The target is a transglycosylase SLT domain-containing protein from Alphaproteobacteria.

Target sequence: MPIPLLACMVASAIRYDIPVRVLPVIQKVEGGITGMVHRNTDGSSDLGLMQINTRWVQPLAEISHLPAVQTAARLVSDSCFNVAASALILRTYINEAHGDIMQAIGYYHSHTPSLNAAYRQKVLSTAASMFPPKE

Starting nanobody, numbered sequentially along the chain: EVQLVESGGGLVQPGGSLRLSCAASGFTFSSYFMYWVRQAPGKGLEWVSEIGYDNNGKKYPDSVKGRFTISRDNAKNTLYLQMNSLRPEDTAVYYCAKGGLSPSPGSLLYRGQGTLVTVSS

This is the structural model for those sequences.
């Protein structure tokens, strides 16, 4: 990951009070890259580096005071905007989960319990690989 | 101003059916995923259903799957929940909800006033 982009992840984690390791792990699990668009079967799409679902475009446009089309374009091509947006989404889920970070991480993928649980296990195993415990 | 107004609740016997409606205004309804959530007496909010933009992406927890059907009419700015084979444990206040961003604790997702569904013999 380029150094400027990692700096955006750290800055966003600080801004939204996210544990600093969470955003890089989610990015690795999602496998997103700048410019990426993945179409889902429900007619939505996952956009850019953090694979932000288009369900968030209108809410993000409202907060950013940008038109929806411009917001979607920035999510696809502006990876630091994408990272900041993903941190805000995760903070929203942390608030919904009353501070339970692992449940919030599961919500990032799905509110469906089995999909949520599977995603959390994938996040945990990826975090262990990226940040192995020291002896 | 975002407004969500639920209706269609009432008293129904087990095995019965109800159709809930939610009238939406103050936002571009067709551009938002919509949700039904419920709160049984003395319990927290429970997610009940989710729908994408155009009557696609319908999702349900196992507790209601096969009995409840979410739908929307974007021309009428209305969200629906068809509830069949109702059970006493479905007794709750049902809320229509619009997703939103909550940058700080205590921020609320937009939801309406709710409509009470009572399933009792």
């Amino acid at each position: 990951m380029p150094i400027p982009l990692l700096a955006c992840m750290v800055a966003s984690a600080i801004r939204y009070d996210i544990p600093v390791r969470v955003l890089p792990v989610i990015q690795k699990v999602e496998g997103g890259i700048t410019g990426m668009v993945h179409r889902n079967t429900d007619g939505s799409s996952d956009l850019g580096l953090m694979q932000i679902n288009t369900r968030w475009v209108q809410p993000l446009a409202e907060i950013s005071h940008l038109p929806a089309v411009q917001t979607a374009a920035r999510l696809v091509s502006d990876s630091c905007f994408n990272v900041a947006a993903s941190a805000l989404i995760l903070r929203t889920y942390i608030n919904e989960a009353h501070g339970d970070i692992m449940q919030a991480i599961g919500y990032y993928h799905s509110h469906t319990p089995s999909l949520n649980a599977a995603y959390r296990q994938k996040v945990l195993s990826t975090a262990a690989s990226m940040f192995p415990p020291k002896e | 101003e975002v407004q969500l107004v639920e209706s269609g609740g009432g008293l129904v016997q087990p095995g019965g059916s109800l159709r809930l409606s939610c009238a939406a205004s103050g936002f571009t309804f067709s551009s938002y995923f919509m949700y039904w959530v419920r709160q049984a007496p003395g319990k927290g909010l429970e997610w009940v259903s989710e729908i994408g933009y155009d009557n696609n992406g319908k999702k349900y927890p196992d507790s209601v799957k096969g009995r409840f059907t979410i739908s929307r009419d974007n021309a009428k700015n209305t969200l629906y929940l068809q509830m069949n084979s109702l059970r006493p444990e479905d007794t709750a206040v049902y809320y229509c909800a619009k997703g939103g961003l909550s940058p700080s604790p205590g921020s609320l997702l937009y939801r309406g006033q709710g409509t009470l569904v009572t399933v009792s013999s």

All structures and effects described here are computed, not measured.

## Variant 1: positions 33, 102 and 103

The binder takes methionine in place of Phe33 in CDR1, with arginine in place of Ser102 and valine in place of Pro103 in CDR3. Phe33 rests against target Ser44 and Arg55, the Ser102 backbone hydrogen-bonds to target Thr92 and Asn95, and Pro103 meets target Leu88.

These mutations are predicted to diminish binding sharply. No reliable pose emerges to show why.

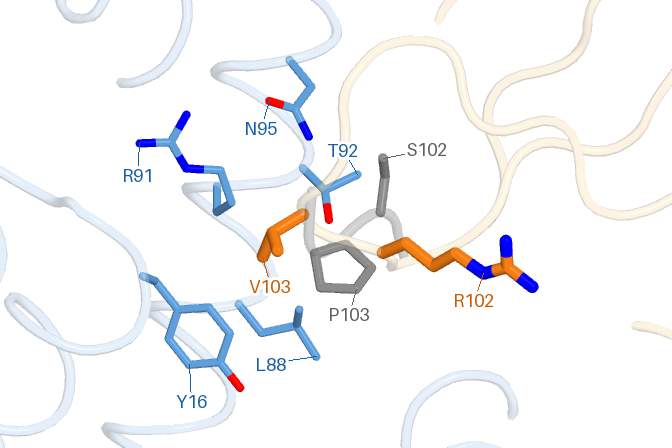
Binder Arg102 and Val103 near target Leu88, Thr92 and Asn95, with old side chains gray, new ones orange and target residues blue. Dashes in these pictures mark polar contacts in a single prediction; a bond that most other predictions lack is treated as absent in the text.

## Variant 2: positions 31 and 53

Tyrosine goes in place of Ser31, which touches target Gln58, and aspartate in place of Tyr53, a CDR2 residue hydrogen-bonded to the backbone of target Thr54 and Arg55.

The pair is predicted to diminish binding. The pose is uncertain, though aspartate may be too short to keep those bonds.

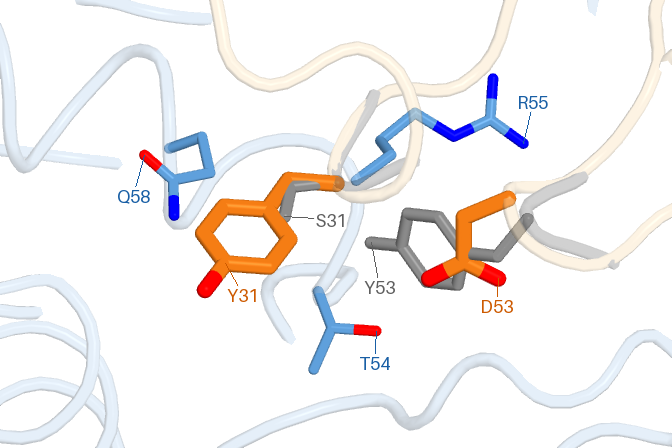
Binder Asp53 and Tyr31, overlaid on the earlier pose beside target Thr54, Arg55 and Gln58.

## Variant 3: positions 32, 33 and 35

CDR1 receives valine in place of Tyr32, tyrosine in place of Phe33 and lysine in place of Tyr35. Tyr32 lies against target Gln58 and Pro59 and hydrogen-bonds to Glu62. Phe33 contacts target Arg55, to which Tyr35 hydrogen-bonds.

Binding is predicted to diminish greatly, with no dependable pose. Lost aromatic packing and added positive charge near Arg55 could both contribute.

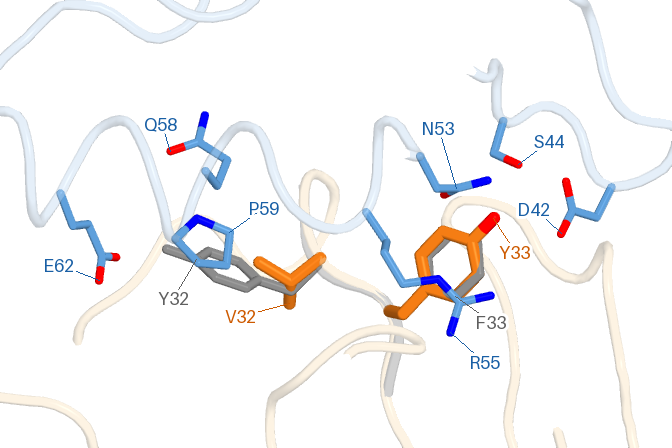
Binder Tyr33 and Val32, overlaid on the earlier pose near target Arg55, Pro59 and Glu62.

## Variant 4: positions 31 to 33

This variant has isoleucine in place of Ser31, glycine in place of Tyr32 and methionine in place of Phe33. The original stretch spans target Ser44, Arg55, Gln58, Pro59 and Glu62.

The change is predicted to diminish binding severely. The binder cannot be placed reliably, perhaps because two interface rings are gone.

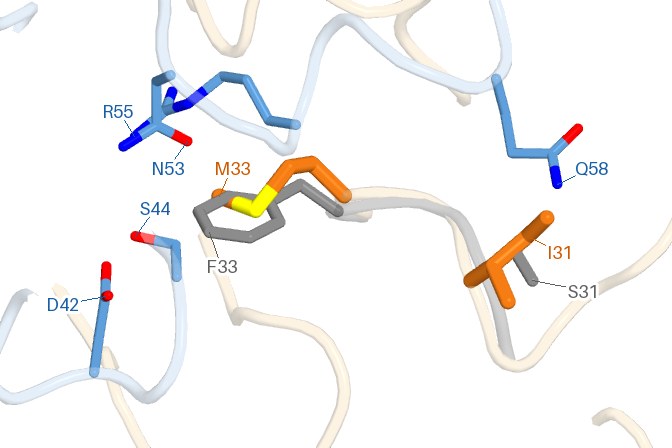
Binder Ile31 and Met33, overlaid on the earlier pose near target Ser44, Arg55 and Gln58.

## Variant 5: positions 56 and 103

The mutations are arginine in place of Asn56, which contacts target Asp42, and glutamine in place of Pro103, beside target Leu88.

Predicted binding is essentially unchanged, and neither is kept. Gln103 reaches target Tyr16 as well as Leu88, while Arg56 only grazes Asp42 and forms no salt bridge.

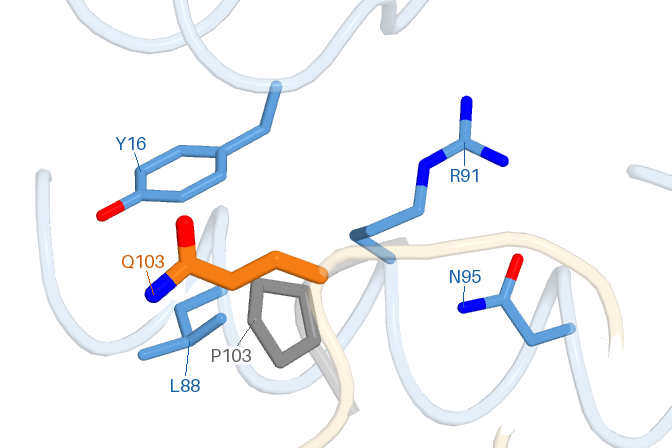
Binder Gln103 with target Tyr16 and Leu88.

## Variant 6: positions 33, 35 and 57

Tyrosine in place of Phe33 and arginine in place of Tyr35 alter two partners of target Arg55. Histidine goes in place of Gly57, which skims target Asp42.

Together they are predicted to diminish binding steeply. Repulsion between the arginines is plausible, but there is no trustworthy pose to check.

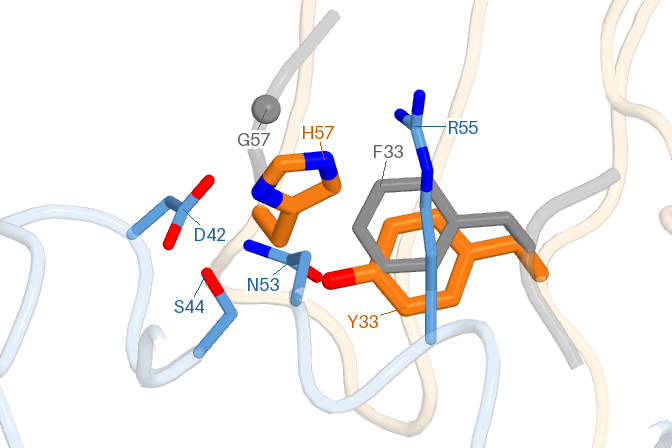
Binder Tyr33 and His57 with target Asp42, Ser44 and Arg55.

## Variant 7: positions 98, 100 and 101

CDR3 takes histidine in place of Lys98, tryptophan in place of Gly100 and glutamine in place of Leu101. Lys98 and Gly100 hardly reach the target, whereas Leu101 nestles among its helical residues Trp56, Pro59, Leu60, Ile63, Leu88 and Ile89.

The set is predicted to diminish binding greatly and leaves the pose unresolved. Polar glutamine probably suits this hydrophobic pocket poorly, although the other mutations may share the blame.

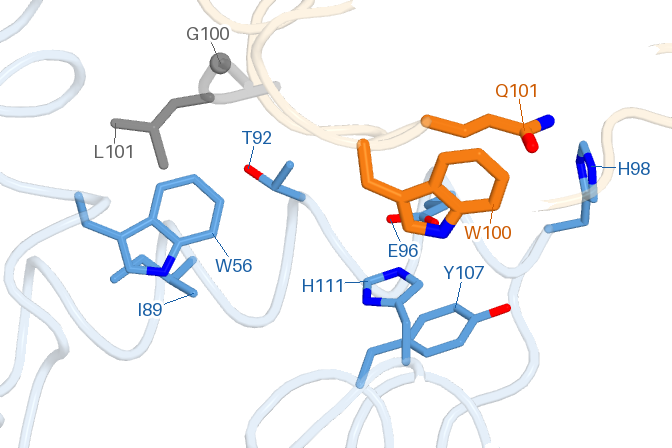
Binder Gln101 and Trp100, overlaid on the earlier pose near target Trp56, Ile89 and Thr92.

## Variant 8: positions 31, 99 and 100

Glycine goes in place of Ser31, leucine in place of Gly99 and arginine in place of Gly100. Ser31 rests on target Gln58, while both original glycines brush target Pro59.

This combination is predicted to boost binding greatly and becomes the best design so far. Leu99 lies against target Arg55 and Trp56, and binder Tyr53 gains contact with target Ser44 and a further hydrogen bond to Thr54. Gly31 and Arg100 touch the target only lightly, and binder Ser102 loses its bond to Asn95. Leucine filling empty space is a likely explanation, though no variant isolates it.

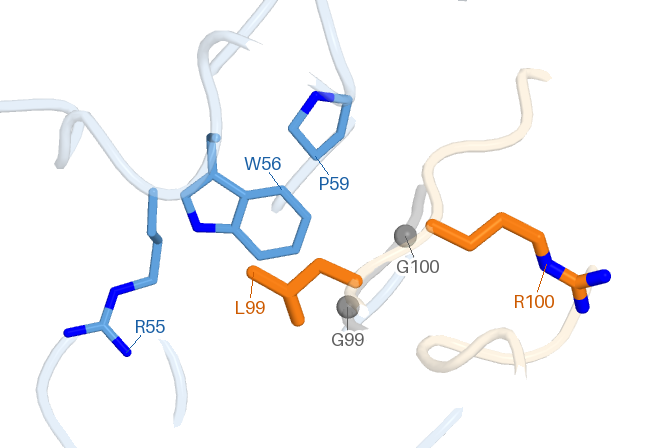
Binder Leu99 and Arg100 with target Arg55, Trp56 and Pro59.

## Variant 9: positions 31, 101 and 106

Building on variant 8, alanine goes in place of Gly31, methionine in place of the pocket-filling Leu101, and alanine in place of Gly106. The glycines graze target Gln58 and Asn95, respectively.

Binding is predicted to diminish. Ala31 meets Gln58, Ala106 makes no lasting contact, and Met101 misses target Ile89, suggesting that a branched side chain fits the pocket better.

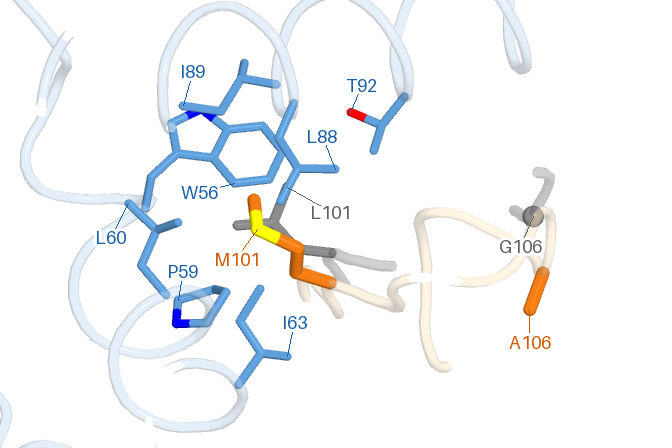
Binder Met101 and Ala106 with target Trp56, Leu88 and Ile89.

## Variant 10: positions 53 and 106

Here glutamine stands in place of Tyr53, which engages target Ser44, Thr54 and Arg55, and proline in place of Gly106, near target Asn95.

The two are predicted to diminish binding. Gln53 holds no stable contact, and binder Tyr35 loses its bond to Arg55. These losses apparently outweigh a new salt bridge from binder Lys59 to target Asp42.

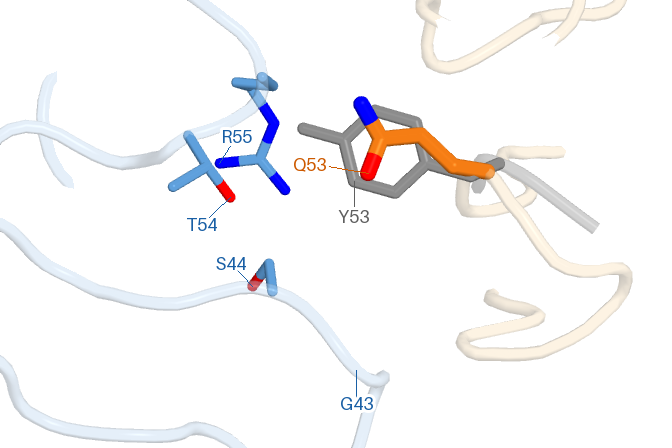
Binder Gln53 with target Ser44, Thr54 and Arg55.

## Variant 11: positions 35, 57 and 102

The binder receives alanine in place of Tyr35, tyrosine in place of Gly57 and proline in place of Ser102. Tyr35 hydrogen-bonds to target Arg55, while Gly57 skims target Asp42 and Ser102 skims target Leu88 and Thr92.

This is predicted to diminish binding sharply, and no pose is convincing. Losing the hydrogen bond or constraining CDR3 might be responsible.

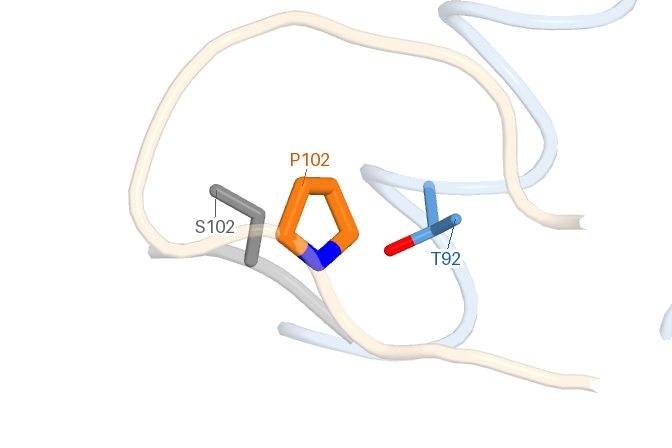
Binder Pro102 with target Thr92.

## Variant 12: positions 57, 102 and 105

Alanine in place of Gly57, asparagine in place of Ser102 and threonine in place of Pro105 alter glancing contacts with target Asp42, Leu88, Thr92 and Asn95.

Predicted binding holds level, so variant 8 remains the best design so far. Ala57 settles against Asp42 and the backbone of binder Leu108 bonds to target Glu96, perhaps offsetting the disengagement of Asn102 and Thr105.

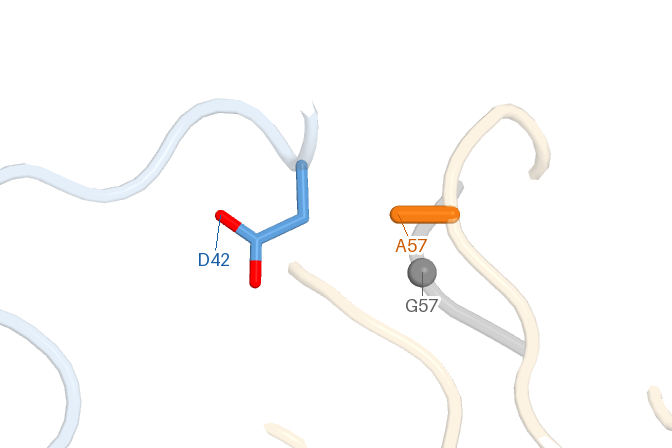
Binder Ala57 with target Asp42.

## Variant 13: positions 53, 101 and 105

Glycine goes in place of Tyr53, proline in place of Leu101 and alanine in place of Pro105. Tyr53 bonds to target Thr54 and Arg55, Leu101 fills the pocket, and Pro105 brushes target Asn95.

The trio is predicted to diminish binding. Gly53 disengages and Pro101 misses target Leu60 and Ile89. That probably costs more than the new contacts return, including an Ala105 backbone bond to Asn95.

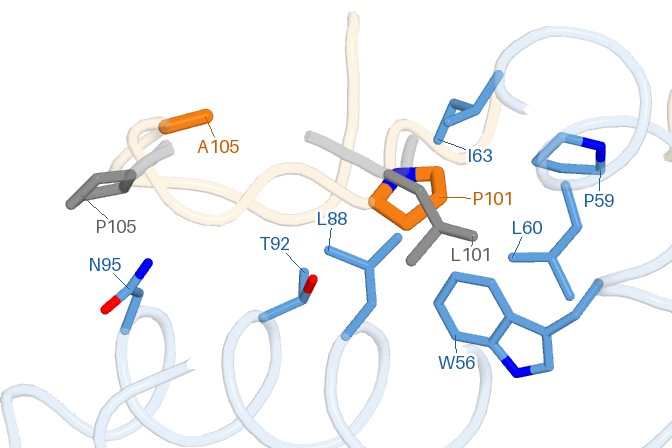
Binder Pro101 and Ala105 with target Trp56, Leu60 and Asn95.

## Variant 14: positions 31 and 101

This variant has arginine in place of Gly31, which skims target Gln58, and isoleucine in place of Leu101 in the pocket.

Little changes in predicted binding, and neither mutation is carried forward. Arg31 leans on Gln58, and contacts elsewhere are both gained and lost. Ile101 keeps all of leucine's partners, suggesting that either branched side chain fits.

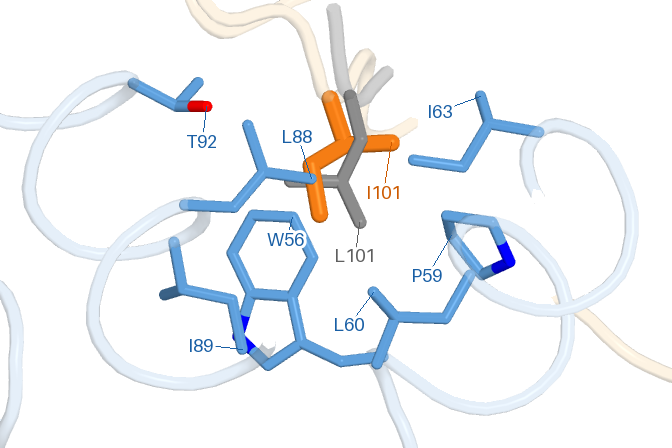
Binder Ile101 among target Trp56, Leu60, Leu88 and Ile89.

## Variant 15: positions 104 and 105

CDR3 takes aspartate in place of Ser104 and alanine in place of Pro105. Both original residues lightly touch target Asn95.

The pair is predicted to boost binding and is kept. Ala105 rests against target Arg91 and hydrogen-bonds to Asn95 through its backbone, while Asp104 has no persistent contact and binder Leu101 slips off target Ile63. Removing proline frees a backbone NH and may let the loop settle against the helix. Ala105 also bonds to Asn95 in variant 13, where other losses may mask a benefit, but its effect is never isolated.

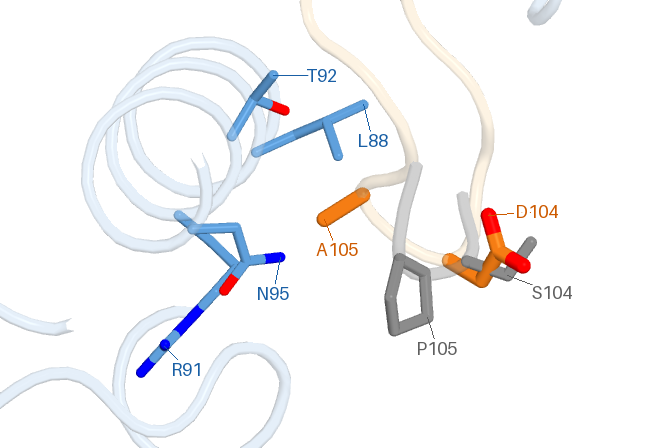
Binder Ala105 and Asp104 near target Arg91 and Asn95, with the old binder overlaid on the new pose.

## The resulting design

Variant 15 is the best overall. Its Gly31, Leu99, Arg100, Asp104 and Ala105 together are predicted to boost binding greatly over the start, with a confidently modelled interface.

Final sequence: EVQLVESGGGLVQPGGSLRLSCAASGFTFSGYFMYWVRQAPGKGLEWVSEIGYDNNGKKYPDSVKGRFTISRDNAKNTLYLQMNSLRPEDTAVYYCAKLRLSPDAGSLLYRGQGTLVTVSS

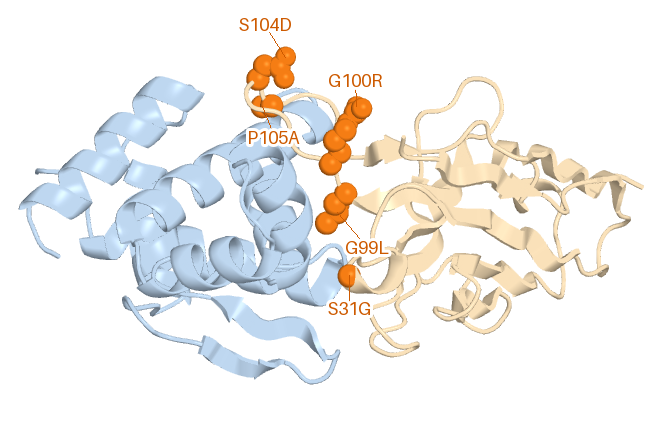
The final complex, with the target pale blue, the binder pale orange and mutated side chains as orange spheres.

## What the target wants

The predictions favor leucine or isoleucine at binder position 101, filling the hydrophobic pocket, with binder Leu99 and Leu108 also covering target Trp56. They favor keeping binder Tyr32, Phe33, Tyr35 and Tyr53 for aromatic packing and hydrogen bonds along the target helix from Thr54 to Glu62, where binder Glu50 forms a salt bridge with Arg55. Near target Arg91 and Asn95, they favor binder Ala105 paired with Asp104.

Binder positions 31, 56 and 103 appear more tolerant. The mutations to avoid, all judged in combination with others, are those that strip these aromatic rings, put positive charge at binder position 35, or leave position 101 polar or unable to fill its pocket.